# Fitting a minibinder to a strand edge on a DUF4262 protein

An exposed β-strand offers backbone hydrogen bonds, but a partner must also suit the side chains around it. On this DUF4262 domain-containing protein from Xanthomonadales, that meant accommodating hydrophobic groups flanked by both positive and negative charges. All structures and outcomes here were computed, and experiments might show otherwise.

Target sequence: MGEDLATQNQRISDNIRDYGWHCLHVFPAKEGQDKFSYSIGFGKSYGSPEVLIFGLEREKAHALLNECAHLLKGGHIIVPGVEDGSVLAGDYKVVFKSVRPDRFGEYLGTAVRYYKDKPFSAVVMFLPDRQHRFPWHQGYDYIPAGEPLAIV

Starting 63-residue minibinder: MVKLKVEIVTLKDGKIKSVIYVQEPDPSLGDTDDELKDMLFEKAHEKYGVALKDGEKAVISVD

Each variant was compared with its parent, the best design up to that point. Residues belong to the binder unless assigned to the target.

## The helix and neighboring contacts

The variant p.Tyr21Trp/p.Lys37Arg was predicted to be harmless but no better, so the parent stayed. On strand 2, Trp21 gave up tyrosine's packing against target Glu3 and Gln8. In the helix, Arg37 still met target Phe27 but lacked lysine's hydrogen bond to the target Pro28 backbone. These lost contacts seemed dispensable.

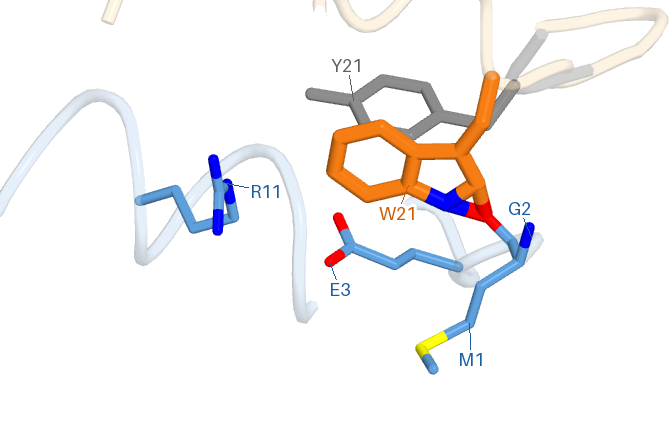
Substitution p.Tyr21Trp near target Met1, Glu3 and Arg11, with the old binder laid onto the new pose (old side chain gray, new orange, target blue). In every panel, a dashed line is a polar contact in that particular model; the text counts only contacts that most of the models share.

The calculation strongly disfavored p.Leu36Asp/p.Leu40Met/p.Asp63Tyr. Both helix leucines had rested against target Phe27, and terminal Asp63 had formed a salt bridge with target Arg11. No reliable pose emerged, but placing a carboxylate beside an aromatic ring and removing an ion pair were plausible costs.

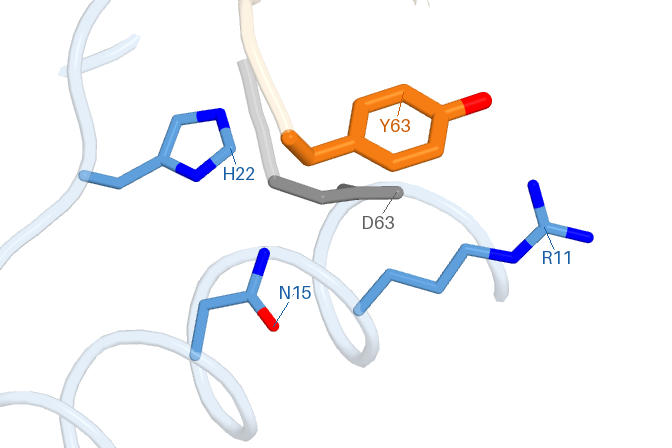
Substitution p.Asp63Tyr with target Arg11, Asn15 and His22.

Combining p.Phe41Met/p.Tyr48Trp was predicted to destabilize the complex. The original helix residues had touched target Ala29 and Met1, respectively. Their replacements may have fitted less well, although the model was too uncertain to show how.

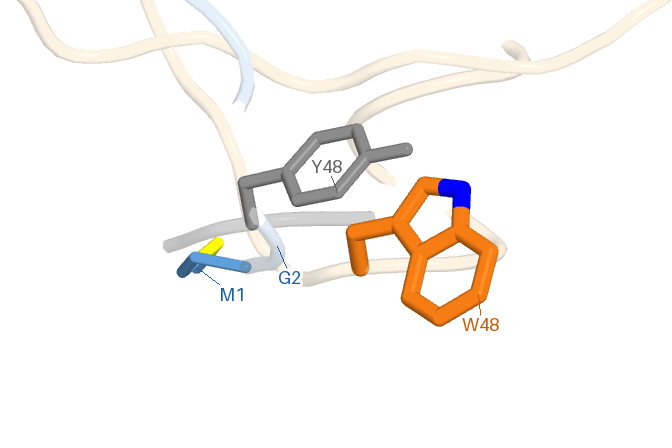
Substitution p.Tyr48Trp beside target Met1 and Gly2.

## The paired strand and its surroundings

The calculation favored p.Lys5His/p.Asp31Leu/p.Ile60Val, which became the parent. On strand 1, Lys5 had hydrogen-bonded to target Thr110 while lying near the like charge of target Arg113. His5 instead packed against and hydrogen-bonded to target Arg11, and its mostly neutral ring may have eased repulsion. Loop residue Leu31 kept a backbone bond to target Arg58. On strand 3, Val60 preserved backbone pairing with target His25 and now packed against it as well as target Phe27. No substitution could be credited alone.

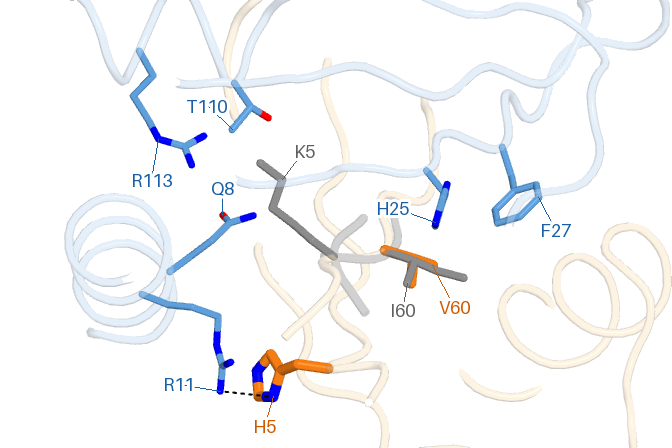
Substitutions p.Ile60Val/p.Lys5His with target Arg11, His25, Phe27, Thr110 and Arg113.

With p.Leu11His/p.Glu56Met/p.Val60Tyr, the predicted effect was neutral, and the parent was retained. His11 only grazed target Glu106. Met56 and Tyr60 kept their backbone bonds to target Ala29 and His25, illustrating that strand pairing can survive very different side chains, though Val62 lost its pairing with target Cys23.

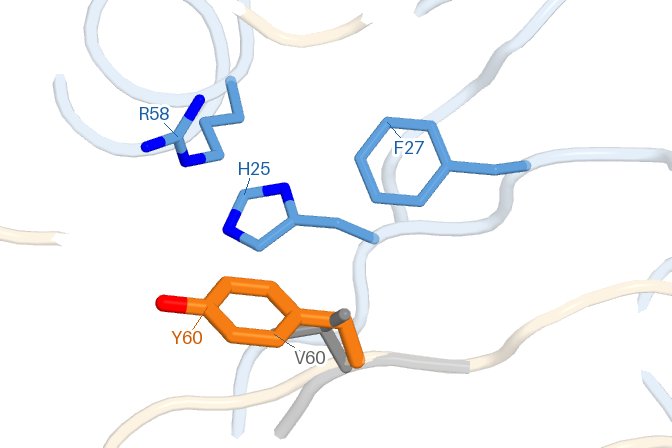
Substitution p.Val60Tyr with target His25, Phe27 and Arg58.

The variant p.Leu52Val/p.Asp54Phe/p.Val60Met was predicted to be very harmful. Loop residue Leu52 had only brushed target Ala29, while Asp54 had lain against target Lys30, a natural neighbor for an acid. Without a dependable pose the cause stayed unclear, but the earlier tolerance of Tyr60 argued against size alone at that position.

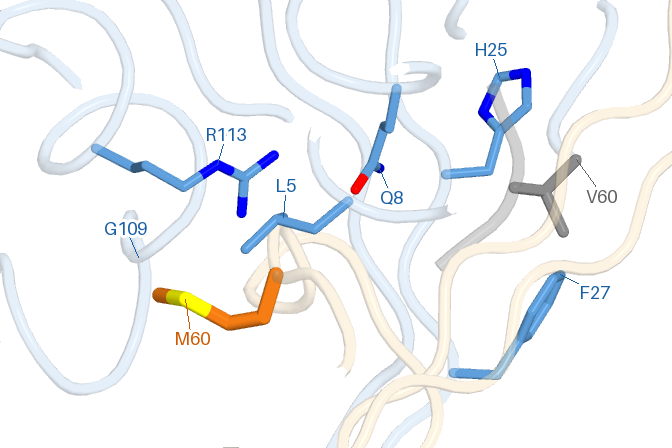
Substitution p.Val60Met, laid onto the earlier design's pose, with target residues including His25 and Phe27.

For p.Glu7Tyr/p.Lys37Tyr/p.Ser61Ile, the prediction was marked destabilization. The replaced residues had hydrogen-bonded to the target at Gln8, the Pro28 backbone and His22, respectively. Bulkier, less polar groups may have disrupted those bonds, but the binder could not be placed with confidence.

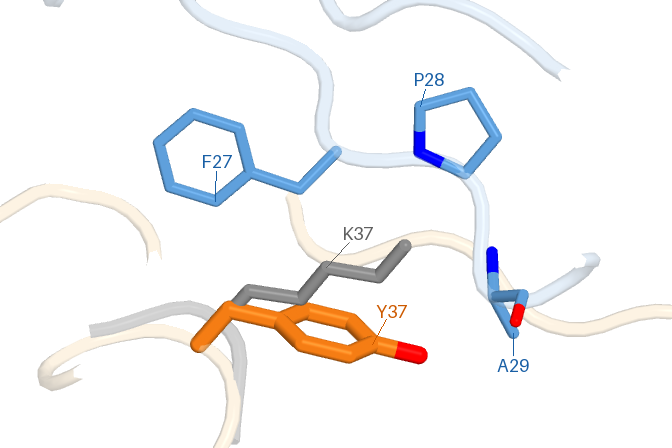
Substitution p.Lys37Tyr with target Phe27, Pro28 and Ala29.

The combination p.Leu36Glu/p.Glu56Arg/p.Val60Glu was heavily disfavored by the calculation. Glu56 had paired with target Ala29 through its backbone, while Leu36 and Val60 had both covered target Phe27. The pose was unresolved, but burying acids around that ring would probably have cost them their favorable contact with water.

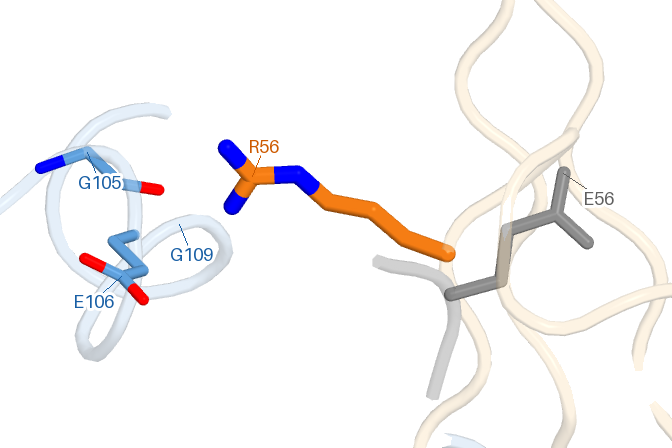
Substitution p.Glu56Arg, laid onto the earlier design's pose, with target Gly105, Glu106 and Gly109.

Introducing p.Asp13Met/p.Leu40Asp/p.Ala58Leu was predicted to destabilize the complex severely. Asp13 had made no steady contact, whereas Leu40 had packed against target Phe27 and Ala58 had paired with its backbone. An acid near the ring was again a suspect, with no trustworthy structure to confirm it.

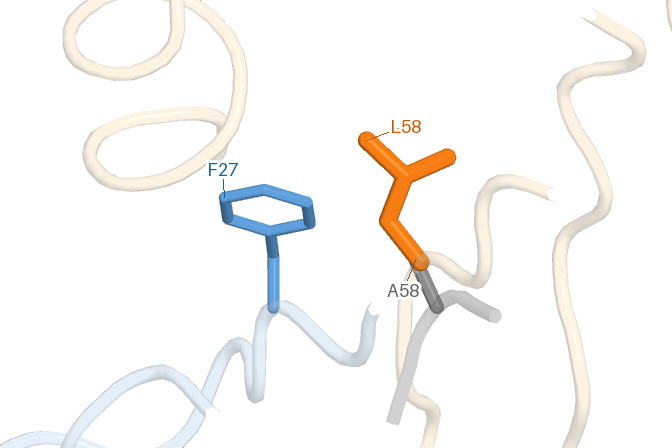
Substitution p.Ala58Leu beside target Phe27.

The calculation was indifferent to p.His5Gln/p.Ala58Met, which was not carried forward. Gln5 preserved the hydrogen bond to target Arg11. Met58 kept its backbone pairing and added packing against target Phe27, but Leu40 lost contact with that ring, suggesting a trade with no net gain.

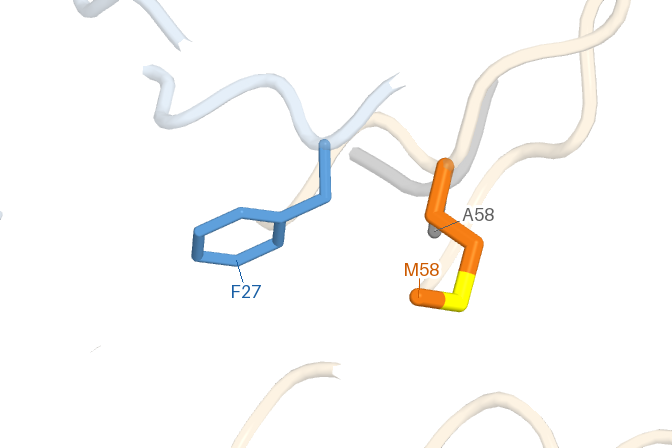
Substitution p.Ala58Met beside target Phe27.

## The target's amino terminus and the binder's sheet

The variant p.Ile20Leu/p.Pro25His/p.Lys37Arg was predicted to stabilize the complex greatly and became the parent. Ile20 had lacked a steady partner, but in a shifted pose Leu20 paired with the backbone of target Glu3 and packed against target Glu3, Leu5 and Gln8. Val22 also reached target Glu3, while Ile16 and Val19 lost their packing. His25 made no lasting contact, and Arg37 stayed against target Phe27 without the bond to target Pro28. Since Arg37 had earlier appeared in a neutral variant, the new fit of strand 2 was the likelier explanation, though no substitution was isolated.

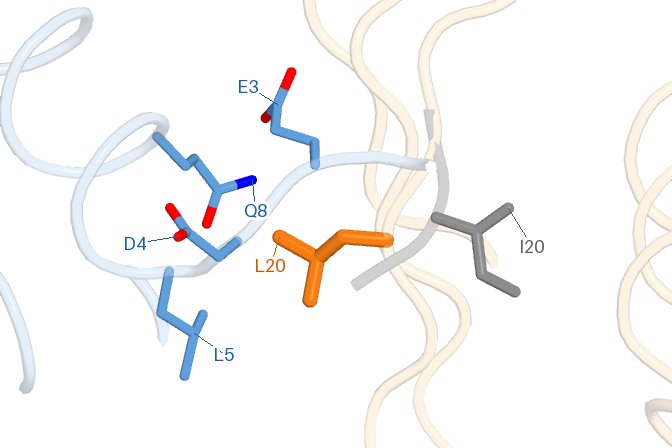
Substitution p.Ile20Leu with target Glu3, Asp4, Leu5 and Gln8.

Adding p.Tyr21Met/p.Val59Ile was predicted to be helpful, and both substitutions passed into the new parent. Met21, like the tyrosine in its parent, only skimmed the target's amino terminus. Ile59 met target Leu24 and Val26 as valine had, perhaps filling that hydrophobic patch more fully. Elsewhere, Leu20 reached target Asp4, Arg37 bonded to the target Pro28 backbone and Glu56 met target Lys30, while Leu36 left target Phe27.

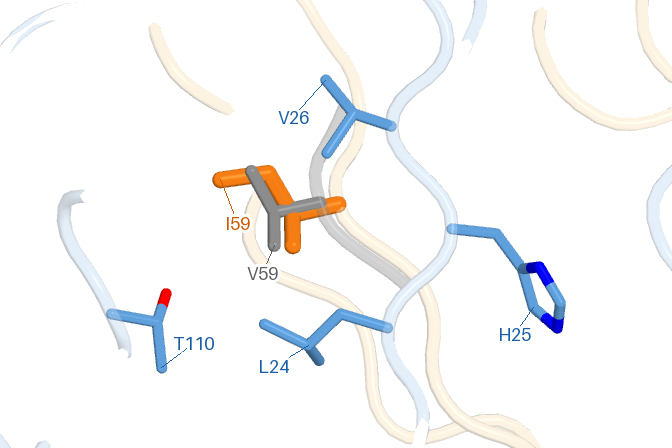
Substitution p.Val59Ile with target Leu24, His25, Val26 and Thr110.

## The charged rim

The pair p.Val22Ile/p.Asp33Arg was strongly disfavored by the calculation. Val22 had paired with the backbone of target Met1, and Asp33 in the helix had formed salt bridges with target Lys35 and Arg58. No convincing pose remained, but reversing a charge between these cations seemed more damaging than slightly enlarging a valine.

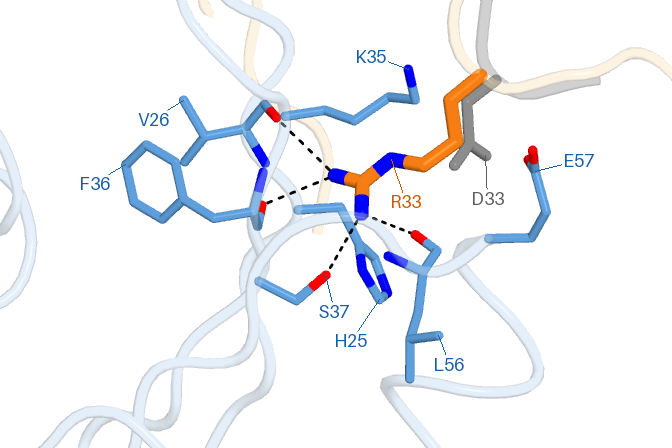
Substitution p.Asp33Arg with target residues including Lys35, Leu56 and Glu57.

For p.His5Glu/p.His25Lys/p.Glu56Tyr, the predicted effect was very harmful. Glu5 gained a salt bridge with target Arg11, and Lys25 lost only a faint contact with target Arg58. Tyr56 kept its backbone pairing but surrendered glutamate's packing and salt bridge with target Lys30, while Leu20 slipped off target Asp4 and Leu5. These losses may have outweighed the new ion pair. Methionine had been tolerated at position 56, but in a parent lacking the contact with target Lys30.

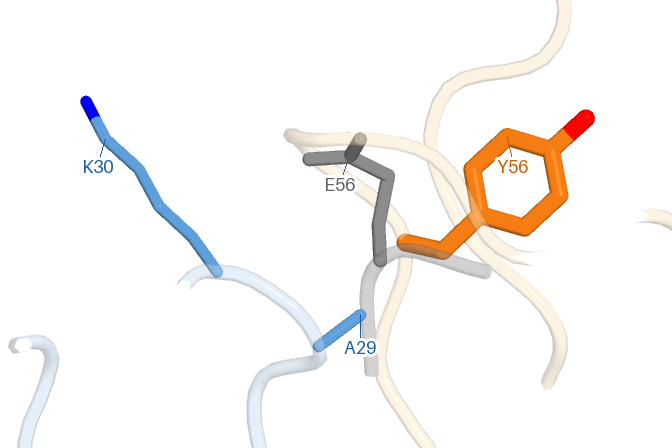
Substitution p.Glu56Tyr with target Ala29 and Lys30.

The variant p.Glu7Trp/p.Lys57Val was predicted to destabilize the complex substantially. Trp7 exchanged a salt bridge with target Arg113 for packing against target Leu5, Gln8 and Arg113. On strand 3, Val57 touched target Pro28 where lysine had touched target Val26. The lost charge pairing may have mattered, but Asp63 gained a salt bridge with target Arg11, so the contacts gave no complete explanation.

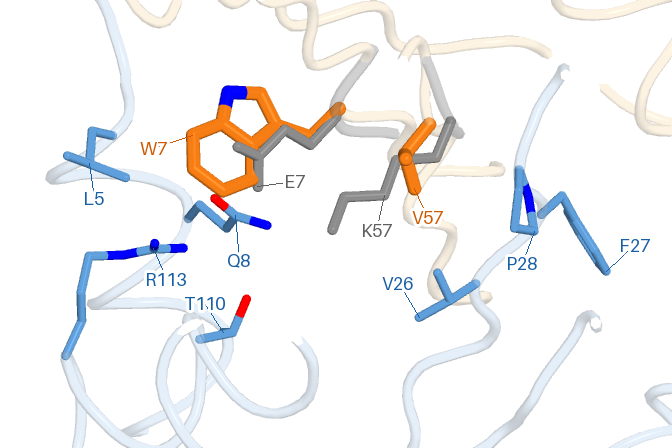
Substitutions p.Lys57Val/p.Glu7Trp with target Leu5, Gln8, Val26, Pro28 and Arg113.

The calculation sharply disfavored p.Asp33Gly/p.Arg37Met. Gly33 retained only a backbone bond to target Glu57, losing the salt bridges to target Lys35 and Arg58. Met37 packed against target Phe27 and Ala29 but dropped arginine's hydrogen bond. Leu31 and Leu36 also let go of target Arg58, consistent with Asp33 having anchored this end of the helix.

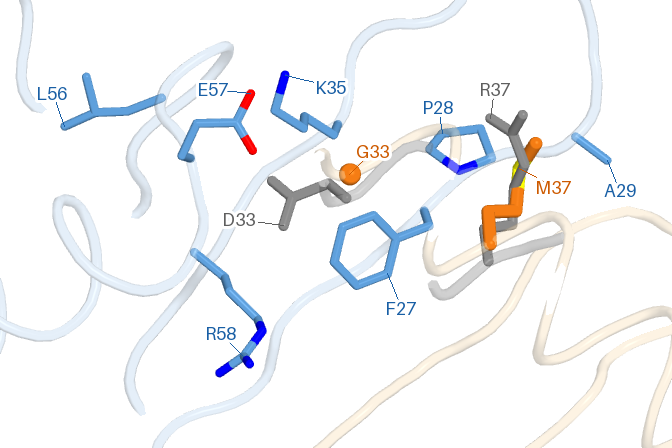
Substitutions p.Asp33Gly/p.Arg37Met with target Phe27, Pro28, Ala29, Lys35, Glu57 and Arg58.

## The whole interface

The best design was p.Lys5His/p.Ile20Leu/p.Tyr21Met/p.Pro25His/p.Asp31Leu/p.Lys37Arg/p.Val59Ile/p.Ile60Val. The calculation strongly favored it over the start and modelled its interface with confidence.

Final sequence: MVKLHVEIVTLKDGKIKSVLMVQEHDPSLGLTDDELRDMLFEKAHEKYGVALKDGEKAIVSVD

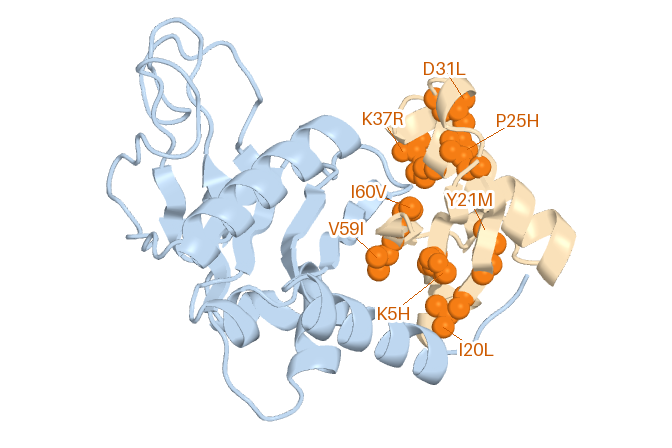
The final complex, with the target pale blue, the binder pale orange and side chains that differ from the start as orange spheres.

The predictions favored a binder that paired its backbone at positions 56, 58 and 60 with target Ala29, Phe27 and His25. Hydrophobic Ile59 and Val60 packed along that strand, while Leu20 and Val22 engaged the target's amino terminus. Around the rim, the preferred design placed acids opposite basic residues: Asp33 against target Lys35 and Arg58, Glu56 against target Lys30, and Glu7 against target Arg113. Position 5 suited a neutral hydrogen-bonding side chain, histidine or glutamine, and position 37 suited lysine or arginine.

The predictions argued against acids at positions 36, 40 and 60 near target Phe27, and against trading the rim's salt bridges for bulk. Because every variant combined substitutions, these preferences for individual positions remained inferences.